User: The target is a glycosyltransferase from a viral metagenome, possibly just one domain: MKIVINSNDKGNVALNHLLESMKSCEEYNEYEIIIVIGGYYANTDCYDISQHENITYIKCNFNNLDLTGLTTLMELYSHDVDAYYVYLHDTCKVGKKFYKKIKSIDLTNVSSIRINKIFSMNIGIYSQKIINSFQTDLSIKNTDESKMMLLKTQSVCHEDIIFKNDVNNIILDNYDGWNYTGPTDYYNTGTMRIVEYYENLDLFKIKANWYWKDVWCLNV

The starting design is a 65-residue minibinder: MTQKERDEYILRKAKGALAELKEYYREDKGMSDEEVLEKLQENVDAFAKPPGNEEIADELREFIQ

A model of the two together, with the target as the first chain:
């Protein structure tokens, strides 16, 4: 099993926090990490690949938002048909039990695994086989930043294509997956964030606080 | 997941995306409040088209005000 982190050229603060949490675990060096970084639109080559220790860095000349890493796995790793990936967004943070939790997952006959009841694909477990079967949807690339940003909200309706359509997906988590720890200035940016916790992976997701005025600043 | 549950999830994610876009247009692009609102409105208008949802788009129009 490999760990894939989906990031972009503006996500370095979040990515560094995620990597720090992963490096704090004993198992860190036991896993290959693939970091996919979208948003290098001026590159003439689609992918710019480098390697340092257990990390492969892949800079992409496009940004497909939640799907950037899946497009990359489909195009660059399609021959590794028996591979499985723990797919994380760069705004995640791992707890101390994360590696033990992922190691305990039975991958026998697994196509994909959702971490909660919703179909969001920014976090999940994917087989290379299921990724390859969505080639048509995943091969579309957003190579223009302004156009990608214009469609960012609409893309939410497309960013469930595997989990919505994989009839064999399983759910790792027993609840709706919106366990919530309250607002925090997680990145020390003056911007409050919402933190969700996924117990079955010992995984935290740091989200934009769109509820700031309605929920959190009046009660905290 | 029911269609109602999916609609609720889509709405929550779309609001999050709009909040991130507001930060992007203000901070990275240096836009005025009026210019940011125009850009967010363009985003919601694009959302209203398939695969999006016009009914959810109406809620997003209220949210960005």
């Amino acid at each position: 099993m490999k760990i894939v982190i989906n990031s972009n050229d503006k996500g370095n603060v979040a990515l560094n926090h995620l990597l720090e949490s992963m490096k704090s675990c004993e198992e860190y060096n036991e896993y290959e990490i693939i970091i996919v970084i979208g948003g290098y639109y001026a590159n003439t080559d689609c992918y710019d690949i480098s390697q340092h220790e257990n990390i492969t860095y892949i800079k992409c000349n496009f940004n497909n938002l939640d799907l950037t890493g899946l497009t990359t796995l489909m195009e660059l790793y399609s021959h590794d048909v028996d591979a499985y990936y723990v797919y994380l967004h760069d705004t995640c943070k791992v707890g101390k039990k994360f590696y033990k939790k992922i190691k305990s997952i039975d991958l026998t006959n697994v196509s994909s695994i959702r971490i909660n009841k919703i179909f969001s694909m920014n976090i999940g477990i994917y087989s290379q086989k299921i990724i390859n079967s969505f080639q048509t949807d995943l091969s579309i690339k957003n190579t223009d930043e302004s156009k990608m940003m214009l469609l960012k909200t609409q893309s939410v309706c497309h960013e469930d294509i595997i989990f919505k359509n994989d009839v064999n997906n399983i759910i790792l988590d027993n609840y709706d997956g919106w366990n919530y720890t309250g607002p925090t200035d997680y990145y020390n940016t003056g911007t409050m964030r919402i933190v969700e916790y996924y117990e079955n992976l010992d995984l935290f997701k740091i989200k934009a606080n769109w509820y700031w005025k309605d929920v959190w600043c009046l009660n905290v | 997941m029911t269609q109602k549950e999916r609609d609720e999830y889509i709405l929550r994610k779309a609001k999050g995306a709009l909040a991130e876009l507001k930060e992007y247009y203000r901070e990275d692009k240096g836009m005025s409040d009026e210019e940011v609102l125009e850009k967010l409105q363009e985003n919601v208008d694009a959302f209203a088209k398939p695969p999006g949802n016009e009914e959810i788009a109406d809620e997003l129009r209220e949210f960005i005000q």

Where does it sit?

Advisor: Its first two helices lie against a helical stretch of the target, from Glu145 to Lys164. The first helix also reaches target Asp66, the loop around Ile118, and Trp210. All structures and binding effects here are computed, not measured.

User: What does K13N+A17D do?

Advisor: Predicted binding is far weaker, and the model cannot place the mutant reliably. In the binder's first helix, Lys13 forms a salt bridge with target Asp66 and touches Val156, while Ala17 rests against target Lys152. Asparagine lacks lysine's charge and reach, and aspartate puts a charge into a close contact, so either could be responsible. The starting design remains the running best.

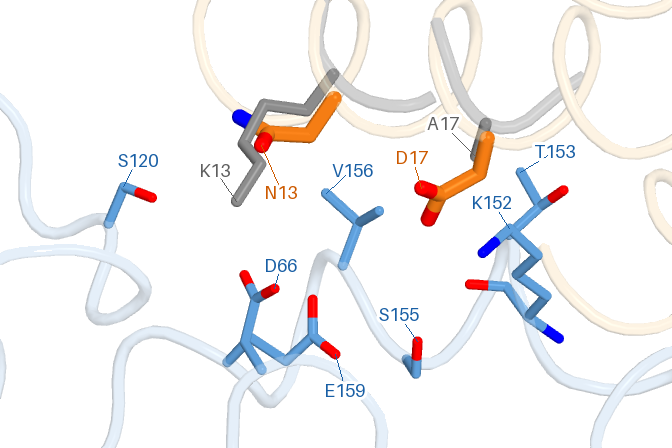
K13N+A17D overlaid on the earlier pose, with old side chains gray, new ones orange, and target residues including Asp66, Lys152 and Val156 blue. These views use one predicted model apiece and draw its polar contacts as dashes; the text follows the consensus of the predictions, so the two can differ.

User: And R6M+F63Y?

Advisor: This pair is predicted to diminish binding sharply, leaving no dependable pose. Binder Arg6, in the first helix, makes a salt bridge with target Asp160 and a hydrogen bond to the Cys157 backbone. Methionine's side chain can do neither. Binder Phe63, in the third helix, touches target Trp210, and its added hydroxyl may contribute to the loss.

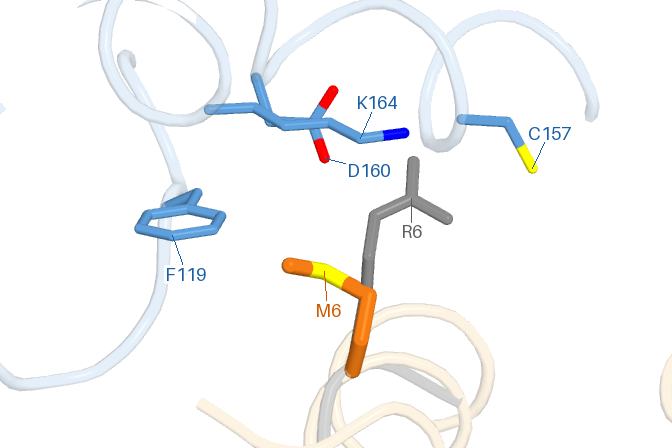
R6M overlaid on the earlier pose, near target Cys157, Asp160 and Lys164.

User: How does L18I+N43L fare?

Advisor: It is much less likely to bind, by the model, and its placement is uncertain. Binder Leu18 contacts target Thr153. Asn43, in the binder's second helix, hydrogen-bonds to that threonine and to the backbone of target Met149, Leu150 and Thr153. Leucine there would leave those polar groups unpartnered, and isoleucine's branching may also fit poorly at 18.

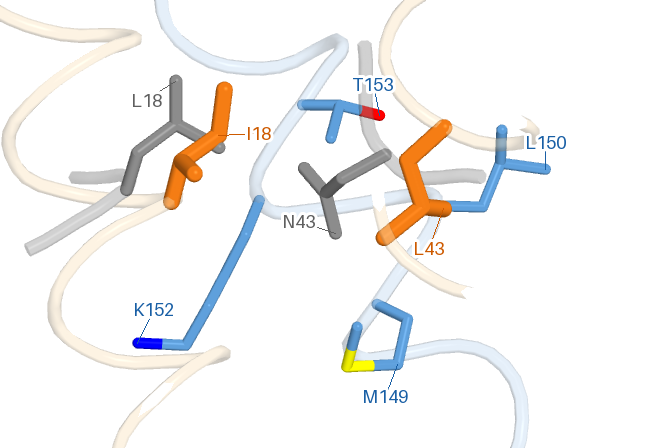
N43L and L18I beside target Met149, Leu150 and Thr153.

User: What about K49T+G52L?

Advisor: The mutant is predicted to bind worse. Both positions lie in the loop after the binder's second helix. Leu52 settles against target Gln154 and Cys157, where glycine only grazed Cys157, but Thr49 loses the hydrogen bond that the Lys49 backbone made to Gln154. Binder Arg12 also ends up near the like charge of target Lys207. The added contact apparently does not offset these costs, and the starting design stays.

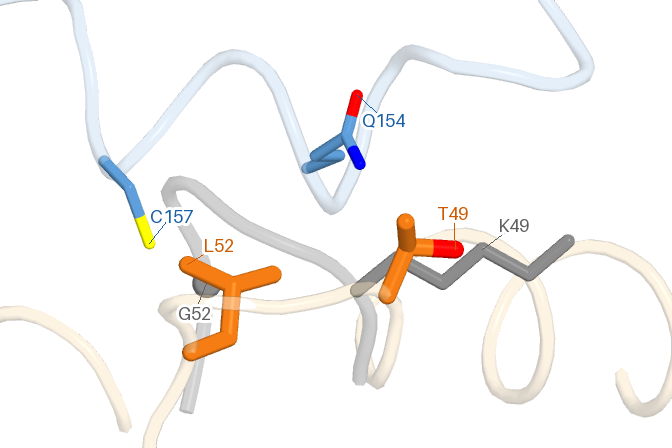
G52L and K49T with target Gln154 and Cys157.

User: What happens with K22R+N43S?

Advisor: Predicted binding is stronger, making this the running best. Binder residue 22 has no lasting target contact as lysine or arginine. Ser43 keeps hydrogen bonds to target Thr153 and the Leu150 backbone but gives up asparagine's other contacts. The pose shifts: binder Pro50 settles against target Gln154, while the hydrogen bonds from binder Tyr24 to target Glu145 and from binder Lys49 to Gln154 disappear. A smaller polar residue may seat the helix better, though the contacts do not clearly explain the gain.

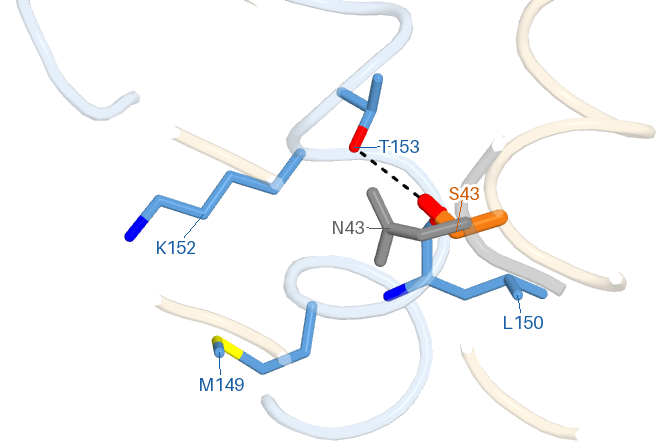
N43S next to target Leu150 and Thr153.

User: What is the effect of F47E+F63W?

Advisor: It is predicted to be strongly deleterious, with no trustworthy pose. Phe47, in the binder's second helix, covers target Thr153, Gln154 and Cys157, and glutamate would put a charge where that ring lies. Binder Phe63 now only brushes target Tyr211, though a bulkier tryptophan could disturb the binder's own fold.

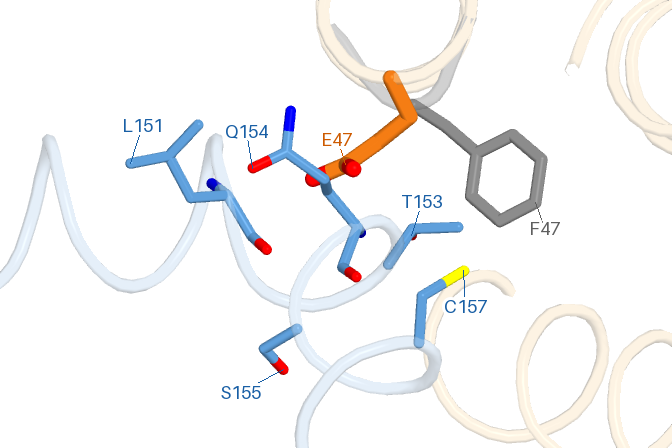
F47E overlaid on the earlier pose, by target Thr153, Gln154 and Cys157.

User: And R22K+F47M?

Advisor: The mutant is predicted to bind far worse, and its position is unresolved. Binder residue 22 merely returns to its starting lysine, so suspicion falls on Met47. Methionine is hydrophobic, but a flexible chain may not replace a flat ring against target Thr153, Gln154 and Cys157.

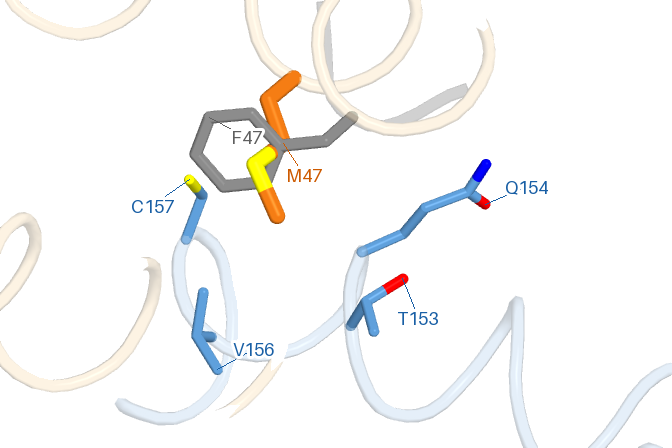
F47M facing target Thr153, Gln154 and Cys157.

User: How about I10H+E23Y?

Advisor: Predicted binding is much weaker, with no convincing arrangement of the complex. In the binder's first helix, Ile10 lies against target Val156 and Cys157, a nonpolar patch that probably suits it better than polar histidine. Binder Glu23 touches target Tyr211, and tyrosine changes both its charge and bulk. The two effects cannot be separated.

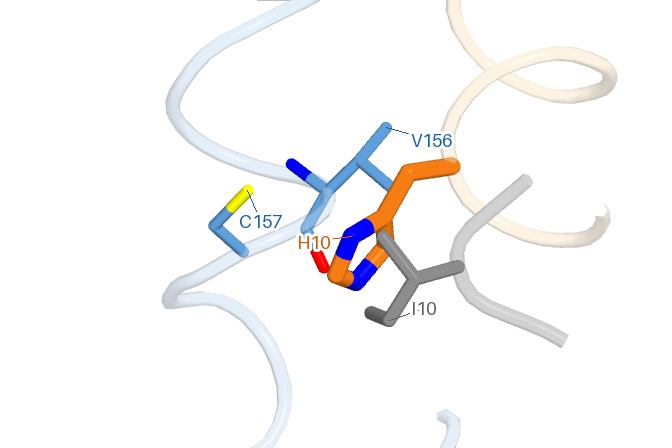
I10H against target Val156 and Cys157.

User: What does Y25W+A46V do?

Advisor: It is predicted to boost binding and becomes the running best. In the binder's first helix, Tyr25 only skimmed target Met149 and Leu150, whereas Trp25 rests on Leu150. In the second, Val46 keeps alanine's backbone hydrogen bond to target Gln154 and adds contact with Leu151 and Gln154. Both plausibly cover more hydrophobic surface. Binder Glu42 now touches target Leu150, and the hydrogen bonds of binder Tyr24 and Lys49 return, although Ser43 loses its own and Pro50 loses its packing against target Gln154.

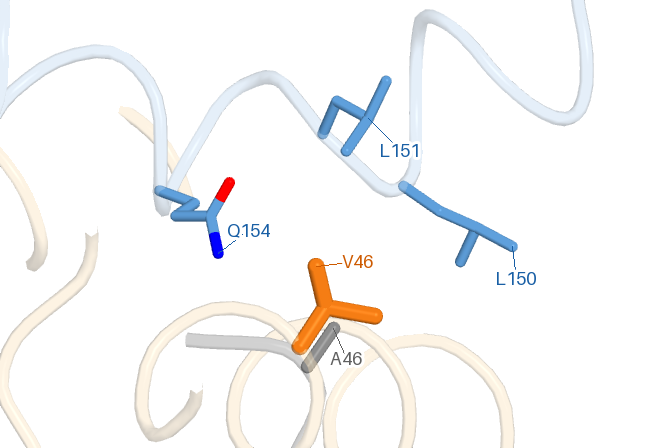
A46V with target Leu150, Leu151 and Gln154.

User: What about R6M+L21F?

Advisor: By the model, this mutant is far less likely to bind, and no pose is credible. Methionine again removes the polar links from binder Arg6 to target Asp160 and Cys157. Leu21, in the binder's first helix, fits against target Met149 and Lys152, where phenylalanine may be too bulky.

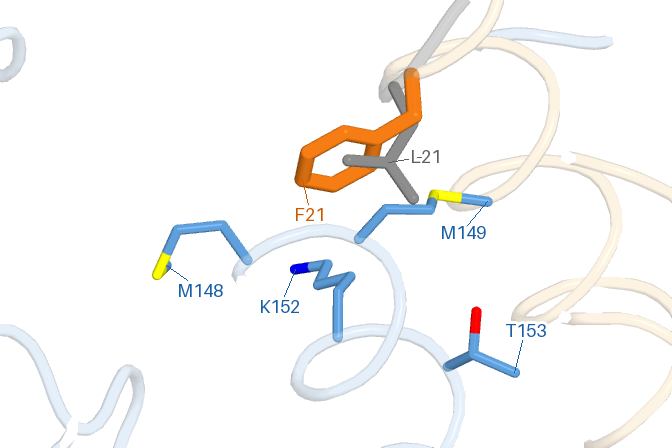
L21F beside target Met149 and Lys152.

User: And R6Q+L18F?

Advisor: These are predicted to diminish binding greatly, leaving the pose undefined. Glutamine at binder position 6 can donate hydrogen bonds but cannot form a salt bridge with target Asp160. Phenylalanine may also crowd target Thr153, which binder Leu18 already touches.

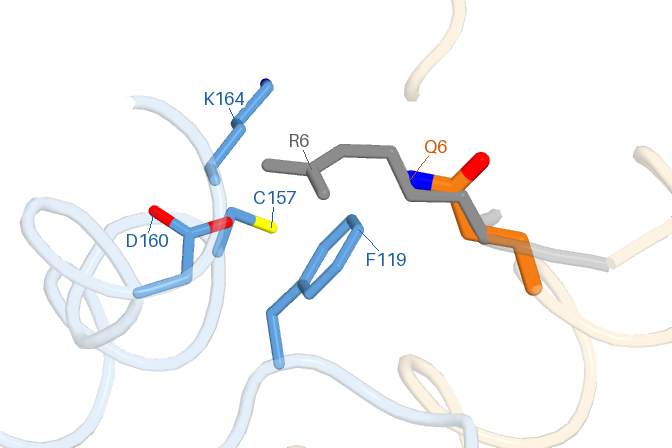
R6Q near target Cys157, Asp160 and Lys164.

User: How does R6D+G16A compare?

Advisor: Predicted binding is far weaker, without a reliable placement. Aspartate at binder position 6 might suit nearby target Lys164, but it would face the like charge of Asp160, arginine's partner. Binder Gly16 just grazes target Trp210, so an added methyl group could matter too.

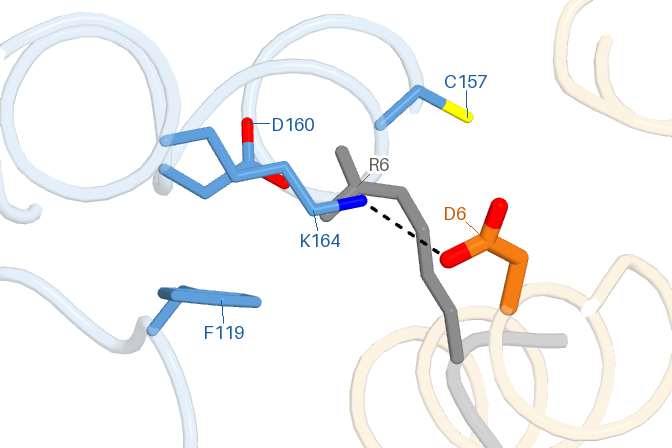
R6D near target Asp160 and Lys164.

User: What happens with L21I+S43Y?

Advisor: The pair is predicted to be highly deleterious, and the model finds no clear docking position. Binder Ser43 now lightly touches target Met149, Leu150 and Thr153, probably leaving little room for tyrosine. That fits the earlier hint that this position prefers something small and polar. Isoleucine at 21 may also reshape the contact with target Met149 and Lys152.

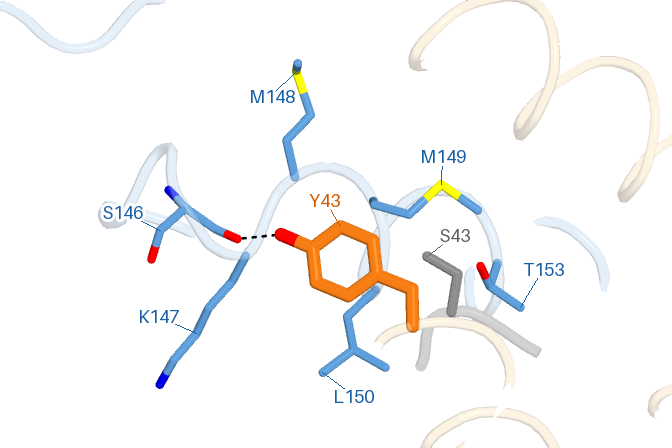
S43Y by target Met149, Leu150 and Thr153.

User: What about E42Q+V46L?

Advisor: This mutant is predicted to bind better and takes over as the running best. In the binder's second helix, Gln42 drops glutamate's charge and most of its contact with target Leu150. Leu46 reaches Leu150 as well as Leu151, giving up packing against Gln154 but keeping the backbone hydrogen bond to it. Binder Trp25 extends to target Met149, and the Pro50 backbone hydrogen-bonds to target Gln154. Fuller hydrophobic coverage is a plausible reason, though neither mutation is tested alone.

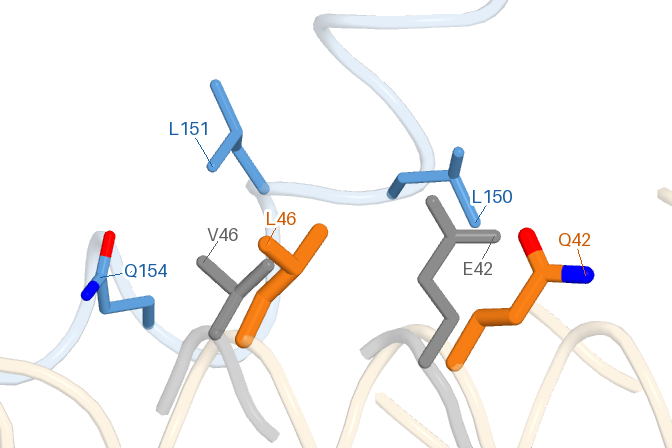
V46L and E42Q with target Leu150, Leu151 and Gln154.

User: And K13R+F47I?

Advisor: It is predicted to bind much worse, with an uncertain pose. Arginine keeps binder Lys13's charge, but its broader tip may fit poorly by target Asp66 and Val156. Isoleucine, like the other replacements for binder Phe47, offers no ring to cover target Thr153, Gln154 and Cys157.

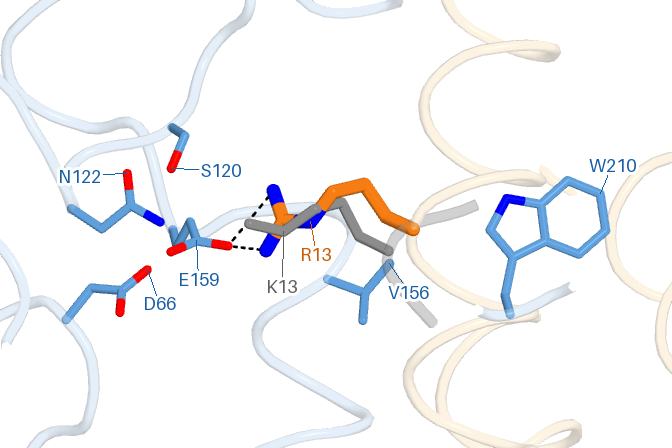
K13R near target Asp66 and Val156.

User: How does R6M+Y24L fare?

Advisor: Predicted binding is far weaker, and the binder cannot be placed with confidence. Besides losing binder Arg6's links to target Asp160 and Cys157, the mutant removes Tyr24, which hydrogen-bonds to target Glu145 and lies against Met149. Leucine could keep the nonpolar contact but has no hydroxyl, so polar anchors at both ends of the first helix are affected.

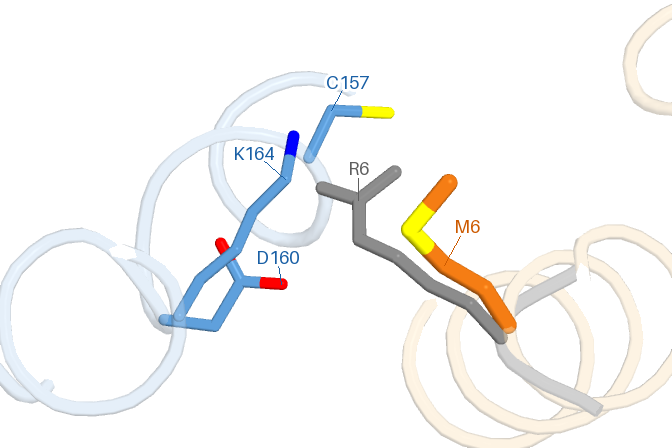
R6M overlaid on the earlier pose, with target Cys157, Asp160 and Lys164.

User: What does L21F+R22H do?

Advisor: It is much less likely to bind, by the model, and yields no dependable pose. Binder Arg22 has no persistent target contact, and Phe21 appears in an earlier large loss too. Crowding against target Met149 and Lys152 is therefore the likelier cause, though histidine could affect the helix. The running best is unchanged.

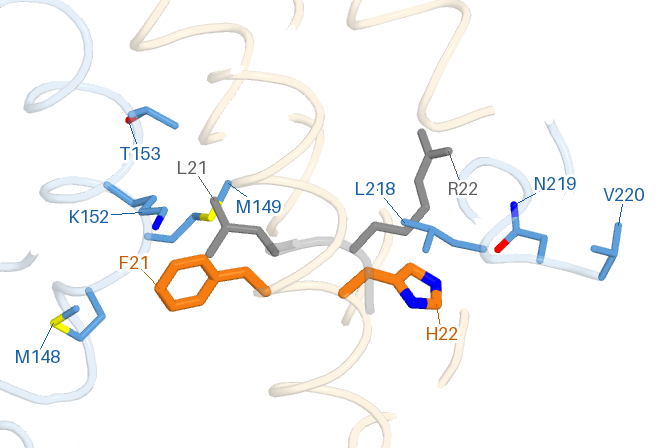
L21F+R22H with target residues including Met149, Lys152 and Leu218.

User: Which design is best overall?

Advisor: The one carrying K22R+Y25W+E42Q+N43S+A46L, which is predicted to bind far better than the start, with a confidently modelled interface.

Its sequence is: MTQKERDEYILRKAKGALAELREYWREDKGMSDEEVLEKLQQSVDLFAKPPGNEEIADELREFIQ

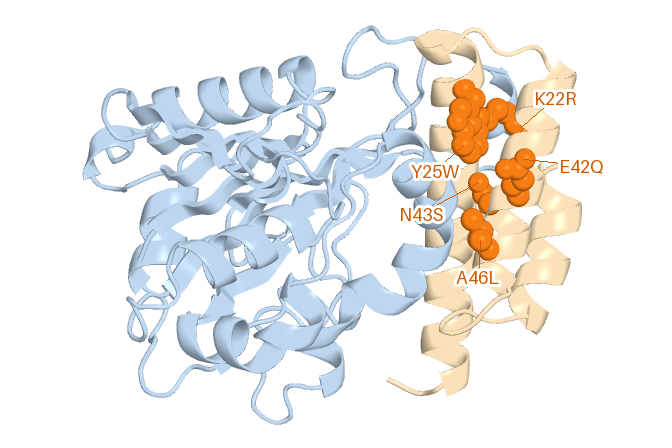
The final complex, with the target pale blue, the binder pale orange and side chains that differ from the start as orange spheres.

User: So what does this target want from a binder?

Advisor: The predictions favor generous hydrophobic coverage of target Met149, Leu150 and Leu151, supplied by binder Trp25 and Leu46, with a small polar residue at 43. They favor keeping aromatic Phe47 over target Thr153, Gln154 and Cys157, and aliphatic Ile10, Leu18 and Leu21 along the same target helix.

Around that core, the favored polar pairings are binder Arg6 with target Asp160, binder Lys13 with target Asp66, and binder Tyr24 with target Glu145. Backbone hydrogen bonds from binder positions 46, 49 and 50 hold target Gln154.

The predictions argue against removing the positive charge at 6, losing the ring at 47, putting bulky residues at 43, reshaping the leucines at 18 and 21, or disturbing the loop around 49. Every mutant changes two positions, so each preference is an inference, best supported where different pairings agree, as at Arg6, Leu21 and Phe47.